Editing a minibinder against E2/UBC family protein E

The target is E2/UBC family protein E from Actinomycetes.

Target sequence: MALADLQEALIAEGYAASITGDFVTFPYVVPVGAHAGTTVQIGLQAPDFPINPPGGVHVSPRLQHPGDSAHHASTLGPAWIYWSRPYPDWPQSARSASDYLAHLRKLFSQFVATAA

Starting binder sequence: MEVEEMTKKELAKEIKRLFRELSRKDPKKYPGIANKKAFDKFLRTEPEENLRKFLRILRRHLKELQ

The two are predicted to dock like this:
Amino acid sequence: MALADLQEALIAEGYAASITGDFVTFPYVVPVGAHAGTTVQIGLQAPDFPINPPGGVHVSPRLQHPGDSAHHASTLGPAWIYWSRPYPDWPQSARSASDYLAHLRKLFSQFVATAA
Amino acid sequence: MEVEEMTKKELAKEIKRLFRELSRKDPKKYPGIANKKAFDKFLRTEPEENLRKFLRILRRHLKELQ
């Protein structure tokens, strides 16, 4: 129900969203930041969507997000990493897949190239 | 019309056609396929029954716009 609603909303946004266990997964072309143009797989657990957002982002291949300690093992397997990055303004949003995709864009925008 | 009788190739073609139609009718809500290459790979690798579910979702969305 909640997870299927997220899948349907991502499909409407033009994403190839599939359900695997408790996750919606979809290929995502990174739109901004140092990884722009790269295709990654995004995995989202969303037991209470749209009341609550996904708790964080599962990503494959493993990318180290900028910041101190938001990386955890992913239950999707060893090729994935989990970014524990909450969406605190979710109650003030339209609580849509589009709002969560904006959150994803913001997270990827934080990757910057390091010049020597 | 009969989703259960469509081949995987037919399902993929119809899915893409419906995305174009949805995007034409309401481009704000349906911006179109986010990445064509990744979507084509999905259509090739996804189980046929999941493509049927995908197509049924798109048909319902198109009906709701009419």

All structures and outcomes here are predicted rather than measured, and real binding may differ.

Round 1. Problem: What does Ala34Leu do in a loop of the binder? Solution: It is predicted to impair binding relative to the parent, the best design so far and here the starting one. Ala34 lies against target Tyr15 and forms a backbone-to-backbone hydrogen bond with target Gly14. With leucine, the binder cannot be placed reliably, perhaps because such closely approaching backbones leave little room for a larger side chain.

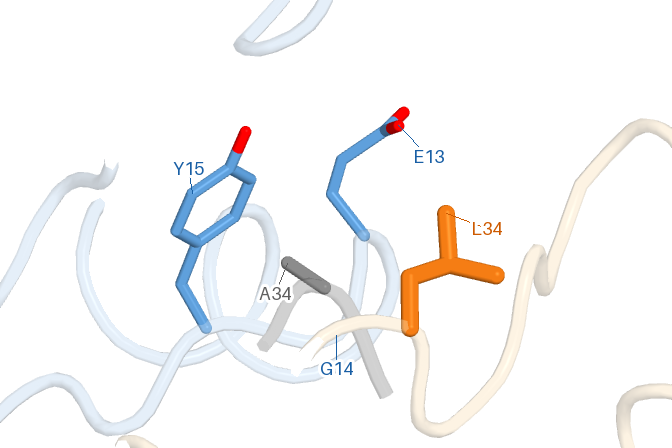
Ala34Leu overlaid on the parent's pose near target Glu13, Gly14 and Tyr15, with the old side chain gray, the new one orange and target residues blue. Throughout, dashed lines are the polar contacts of just the one model drawn; the discussion ignores those that don't recur across predictions.

Round 2. Problem: How does Ala38Phe in helix 2 fare alongside the loop edit Glu46Asp? Solution: The pair ranks lower. In the parent, Ala38 touches target Pro27 and Glu46 hydrogen-bonds to target Ser18, but the variant's placement is uncertain. Either the added bulk or the shortened acid could be responsible.

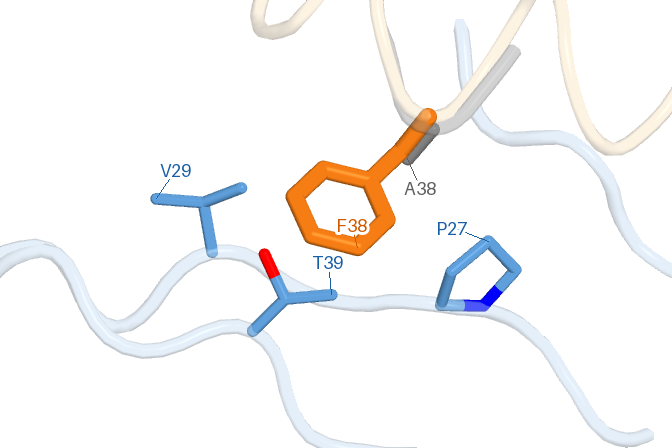
Ala38Phe overlaid on the parent's pose, with target Pro27, Val29 and Thr39.

Round 3. Problem: What follows from Asn35Pro in the loop before helix 2? Solution: Proline is predicted to diminish binding. Asn35 rests against target Val29, and no dependable complex emerges after the edit. Proline restricts the backbone and removes its amide hydrogen, which may distort this loop.

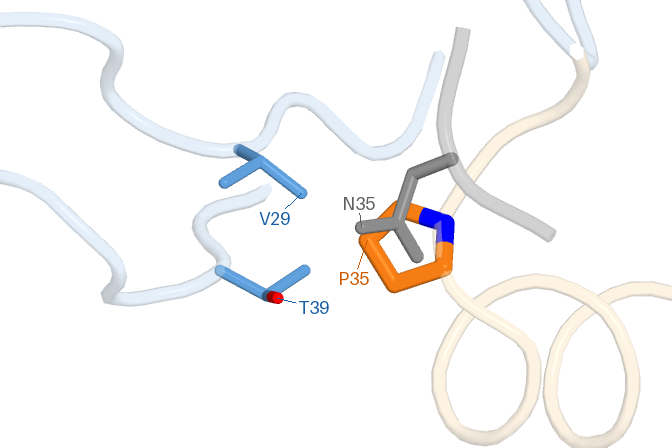
Asn35Pro with target Val29 and Thr39.

Round 4. Problem: What if that loop takes Tyr30Trp and Ala34Phe together? Solution: The design ranks lower. The contacts of Tyr30 with target Ala12, and of Ala34 with target Gly14 and Tyr15, give way to an uncertain arrangement. Crowding at position 34 would agree with round 1, although the tryptophan may also contribute.

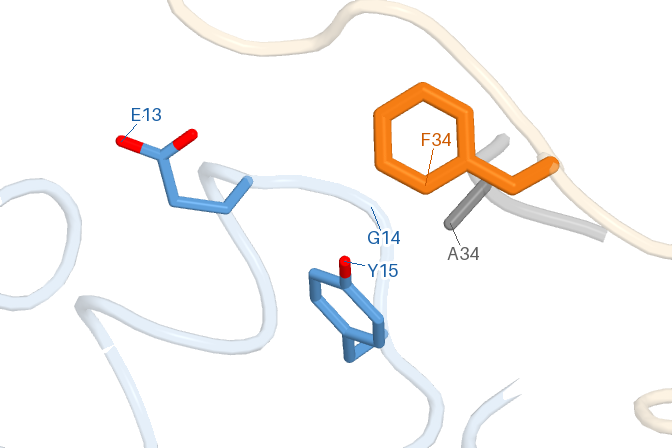
Ala34Phe with target Glu13, Gly14 and Tyr15.

Round 5. Problem: How does helix 2 respond to Ala38Glu? Solution: This edit is predicted to boost binding greatly, and it is carried forward in the new parent. Glu38 keeps alanine's contact with target Pro27 and also reaches target Thr39, touching it and forming a hydrogen bond. Glutamate probably suits this spot because its methylene groups can lie against proline while its carboxylate meets a polar partner.

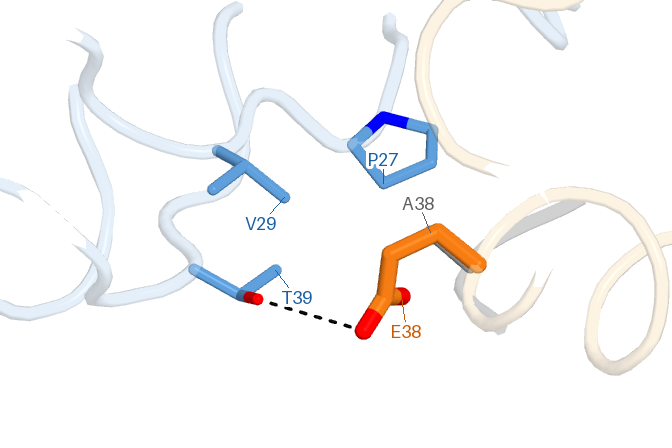
Ala38Glu with target Pro27, Val29 and Thr39.

Round 6. Problem: What comes of Gly32Met in the loop plus Ile57Val in helix 3? Solution: The variant ranks far lower than the new parent. Gly32 only grazes target Glu13 and Gly14, while Ile57 leans on target Glu8. The edited binder has no trustworthy placement, which could reflect the loss of glycine's flexibility, valine's shorter reach, or both.

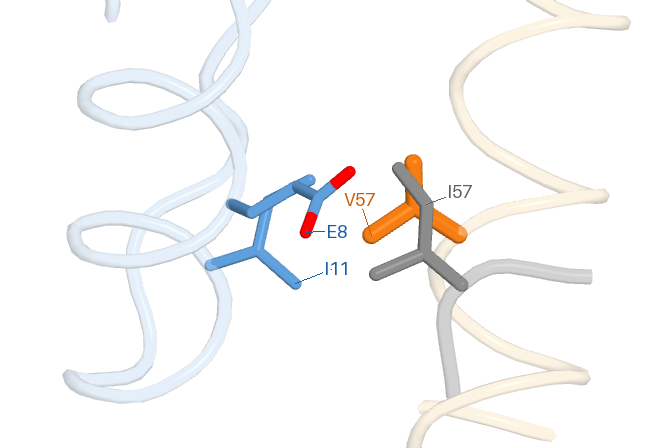
Ile57Val with target Glu8 and Ile11.

Round 7. Problem: What is the effect of Phe42Ala in helix 2? Solution: It is predicted to impair binding severely. The phenyl ring covers target Ala16, whereas alanine scarcely reaches target Ala16 or Pro27. Elsewhere, binder Glu38 trades target Pro27 for Val29, and binder Phe39 and Phe54 pick up target Tyr15 and Ala16, respectively. These adjustments apparently cannot replace the ring's broad nonpolar surface.

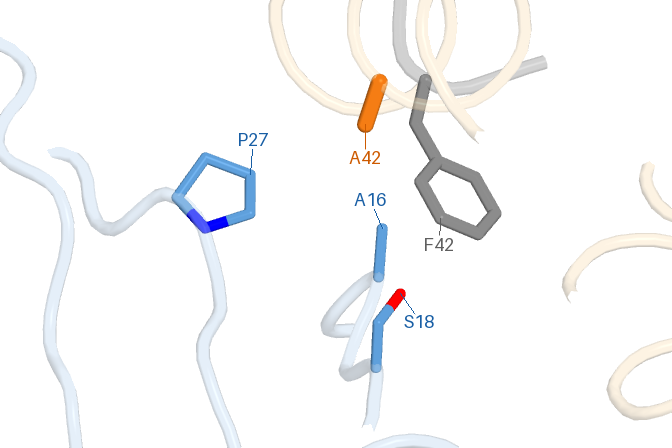
Phe42Ala with target Ala16, Ser18 and Pro27.

Round 8. Problem: Where does the loop edit Ile33Met leave the design? Solution: It ranks lower. Both side chains merely brush target Gly14, so the contacts do not explain the difference.

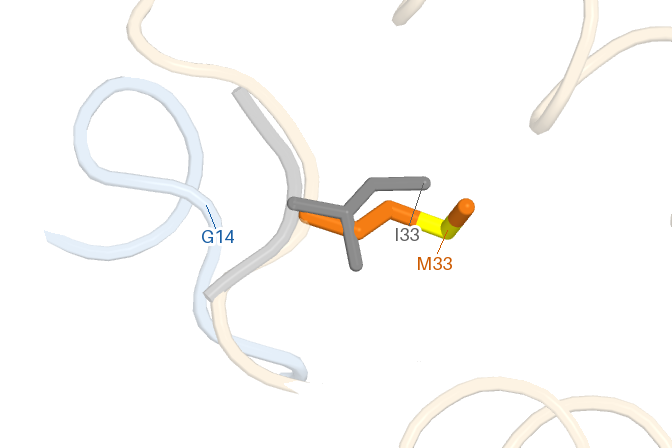
Ile33Met with target Gly14.

Round 9. Problem: What happens with Leu58Met in helix 3? Solution: The edit is predicted to diminish binding sharply. Leu58 makes only glancing contact with target Ile11, yet the methionine variant cannot be positioned with confidence. Leucine's branched shape may help hold the binder's own helices together.

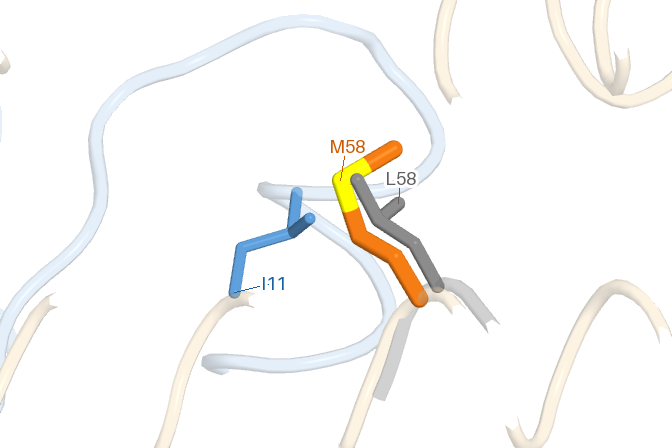
Leu58Met with target Ile11.

Round 10. Problem: How do Glu38Asp in helix 2 and Phe54His in helix 3 compare with the parent? Solution: Together they rank far lower. The parent sets Glu38 against target Pro27 and Thr39, and Phe54 against target Ile11; the variant's contacts are unresolved. Aspartate may be too short for the hydrogen bond to Thr39, and histidine too polar for Ile11, but their effects cannot be separated.

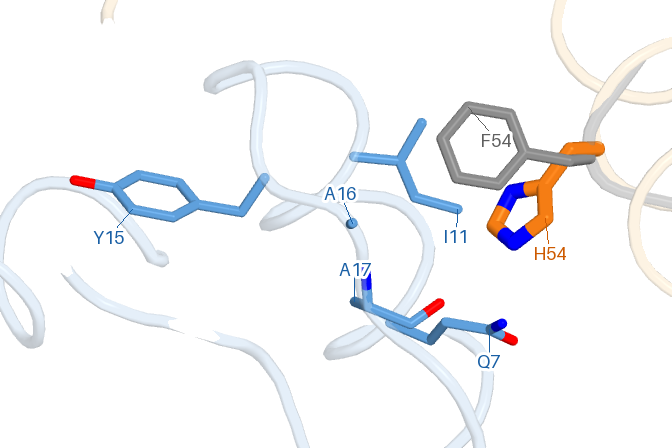
Phe54His overlaid on the parent's pose, with target Gln7, Ile11, Tyr15, Ala16 and Ala17.

Round 11. Problem: What does Phe39Ile do in helix 2? Solution: Isoleucine is predicted to impair binding greatly. Phe39 sits against target Ala16, and its replacement leaves no reliable bound arrangement. Being hydrophobic seems insufficient here, and branching next to the backbone may fit this helical site poorly.

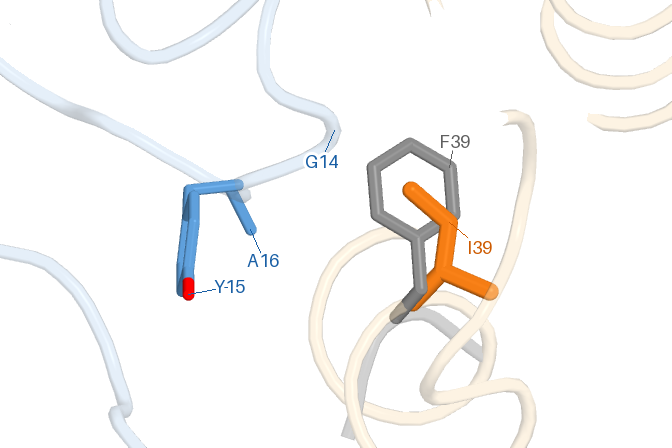
Phe39Ile overlaid on the parent's pose, with target Gly14, Tyr15 and Ala16.

Round 12. Problem: And what of Phe39Trp at the same position? Solution: This also ranks far lower. The side chain stays aromatic, but the complex becomes too uncertain to tell whether it still meets target Ala16. The larger indole ring may not fit the available space.

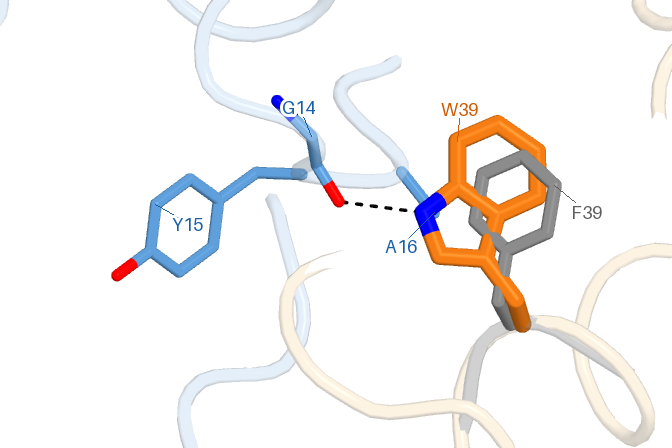
Phe39Trp with target Gly14, Tyr15 and Ala16.

Round 13. Problem: What if helix 2 carries both Glu38Ile and Phe42Tyr? Solution: The combination is predicted to diminish binding substantially. Ile38 retains target Pro27 and Thr39 as neighbours and adds Val29, but loses the hydrogen bond to Thr39. Tyr42 stays on target Ala16 and gains a hydrogen bond to target Ser18. The added contacts may fail to repay the loss of glutamate's bond or the cost of stripping water from tyrosine's hydroxyl.

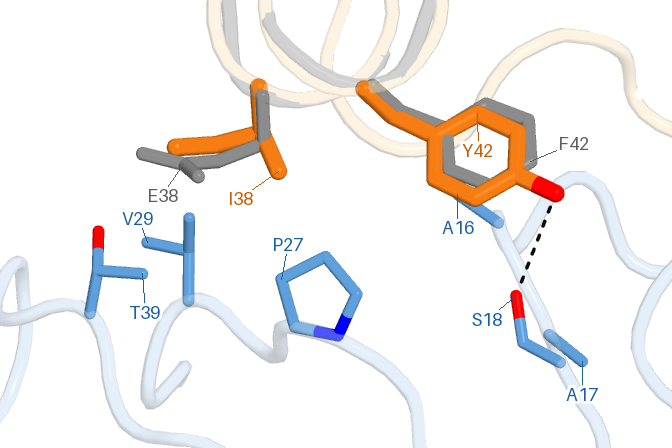
Glu38Ile and Phe42Tyr with target Ala16, Ser18, Pro27, Val29 and Thr39.

Round 14. Problem: What results from Phe39Met in helix 2 with Lys53Glu in helix 3? Solution: The pair is predicted to improve binding, and both edits pass into the parent. Met39 preserves the contact with target Ala16, while neither residue at position 53 steadily touches the target. Binder Phe54 gains target Ala16 and binder Leu58 settles against target Ile11, although binder Glu46 and His61 lose their hydrogen bonds to target Ser18 and Glu8. Flexible, unbranched methionine may permit snugger packing than the other residues tried there, but the charge reversal could matter too, so neither edit earns sole credit.

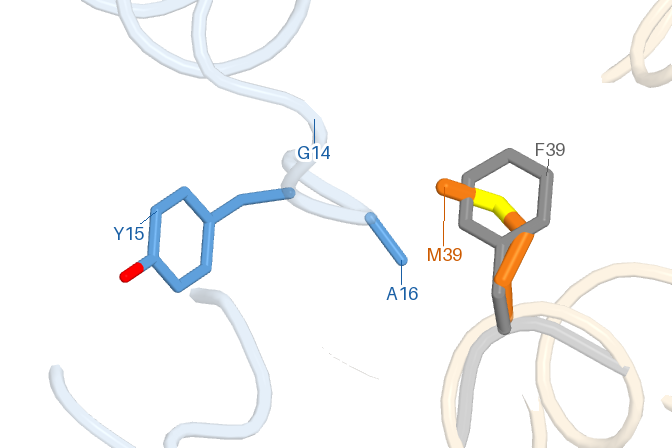
Phe39Met with target Gly14, Tyr15 and Ala16.

Round 15. Problem: How does this parent take Glu38Pro and Phe42Tyr in helix 2? Solution: The variant ranks far lower. Glu38's contacts with target Pro27 and Thr39, and Phe42's with target Ala16, give way to a poorly defined complex. Proline cannot supply glutamate's hydrogen bond and may disturb the helix, though tyrosine, shared with round 13, could also be at fault.

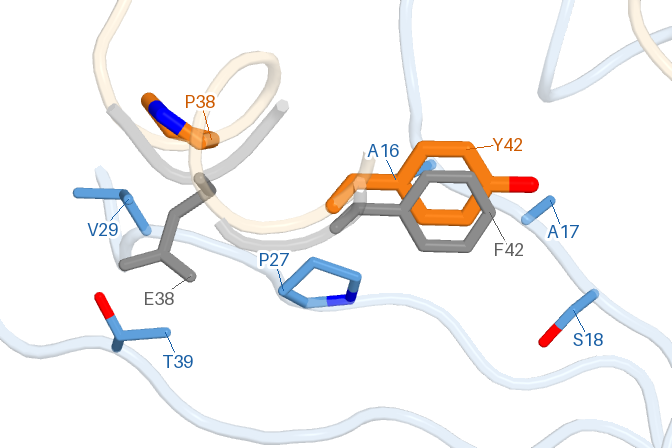
Glu38Pro and Phe42Tyr overlaid on the parent's pose, with target Ala16, Ser18, Pro27 and Thr39.

Round 16. Problem: What do Tyr30Gly in the loop and Phe42Met in helix 2 bring? Solution: They are predicted to impair binding heavily. The parent's rings rest on target Ala12 and Ala16, respectively, and without them the binder's position is unclear. Lost aromatic surface would fit round 7, and glycine may also loosen the loop.

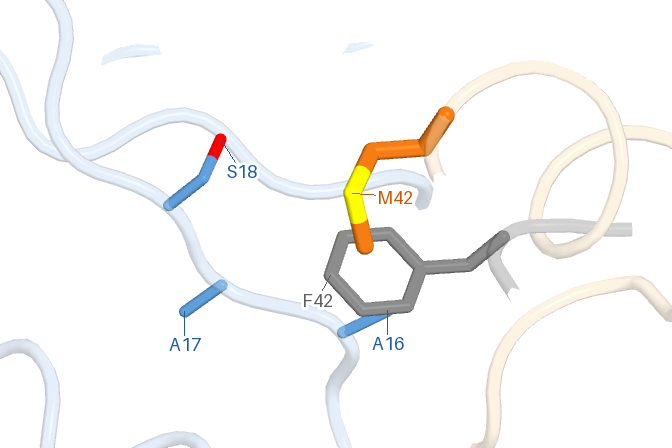
Phe42Met with target Ala16, Ala17 and Ser18.

Round 17. Problem: How do the loop edits Lys29Val and Pro31Leu fare? Solution: The design ranks far lower. Lys29 just skims target Ala12 and Pro31 lies against target Glu13, while their replacements cannot be located reliably on the target. Proline's rigidity may help shape the loop, but this pairing does not isolate it.

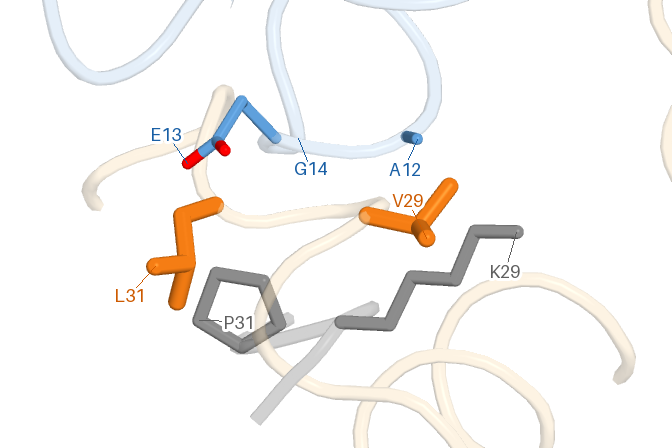
Lys29Val and Pro31Leu overlaid on the parent's pose, with target Ala12, Glu13 and Gly14.

Round 18. Problem: What happens when Glu38Asp in helix 2 accompanies Phe54Val in helix 3? Solution: These edits are predicted to diminish binding steeply. In the parent, Glu38 hydrogen-bonds to target Thr39 and Phe54 spans target Ile11 and Ala16. No convincing complex is obtained for the variant, possibly because one or both shorter side chains cannot reach those partners.

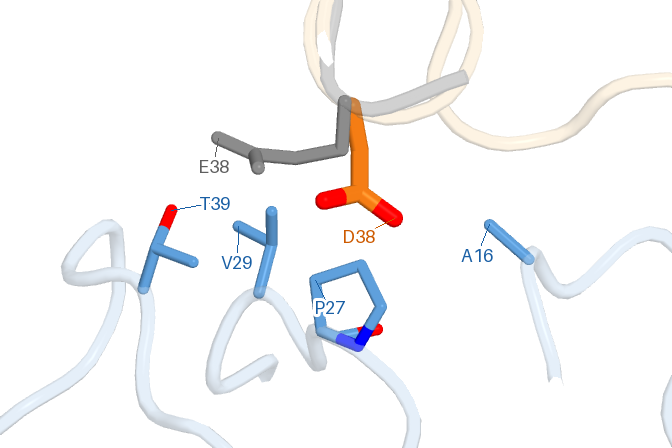
Glu38Asp overlaid on the parent's pose, with target Ala16, Pro27, Val29 and Thr39.

Round 19. Problem: What does Ser23His do in helix 1? Solution: It ranks far lower. Neither serine nor histidine keeps contact with the target, and binder Glu46 and His61 even regain their hydrogen bonds to target Ser18 and Glu8. The contacts leave this outcome unexplained.

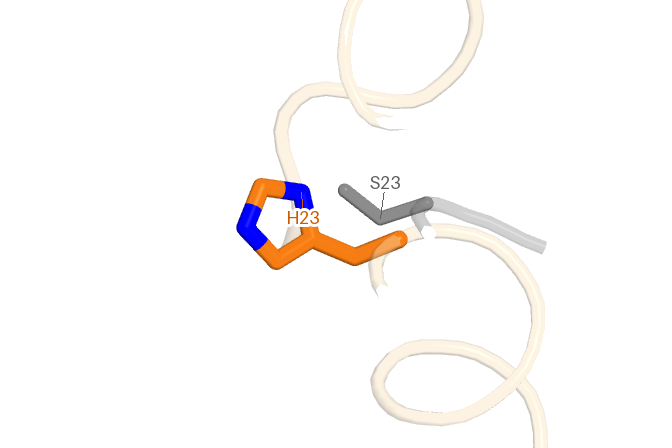
Ser23His, with no target residue near enough to be drawn.

The best design overall comes from round 14. It carries Ala38Glu, Phe39Met and Lys53Glu, ranks far higher than the start, and has a confidently predicted interface.

Final binder sequence: MEVEEMTKKELAKEIKRLFRELSRKDPKKYPGIANKKEMDKFLRTEPEENLREFLRILRRHLKELQ

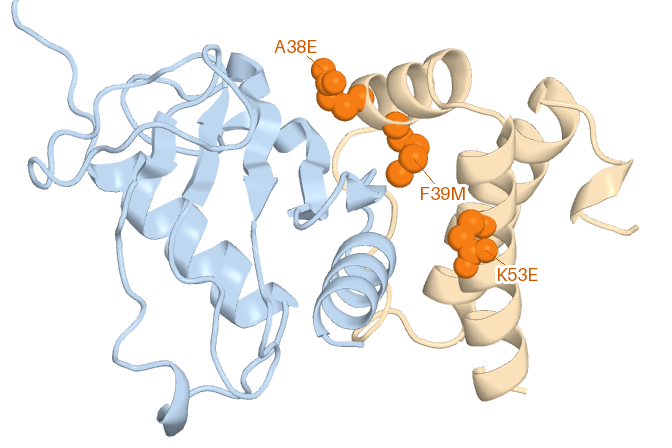
The final complex, with the target pale blue, the binder pale orange and the side chains changed from the start as orange spheres.

What, then, does this target want from a binder? The predictions favor well-fitted nonpolar cover for target Ile11, supplied by binder Phe19, Phe54, Ile57 and Leu58, and for target Ala16, supplied by binder Met39, Phe42 and Phe54. Shape appears to matter: position 42 does best with phenylalanine, and position 39 accepts phenylalanine or, alongside Glu53, methionine. The clearest single gain is glutamate at binder position 38, which lies against target Pro27 and hydrogen-bonds to target Thr39.

They also favor the original binder loop, where small Ala34 bonds to the backbone of target Gly14, and Tyr30, Pro31 and Asn35 meet target Ala12, Glu13 and Val29. Binder Arg60 forms a salt bridge with target Glu8, though no round tests it.

On these predictions, the binder should avoid bulk at position 34, proline at 35, isoleucine or tryptophan at 39, alanine at 42, methionine at 33 or 58, and histidine at 23. Extra hydrogen bonds alone do not ensure a higher rank, and even residues that hardly meet the target need care.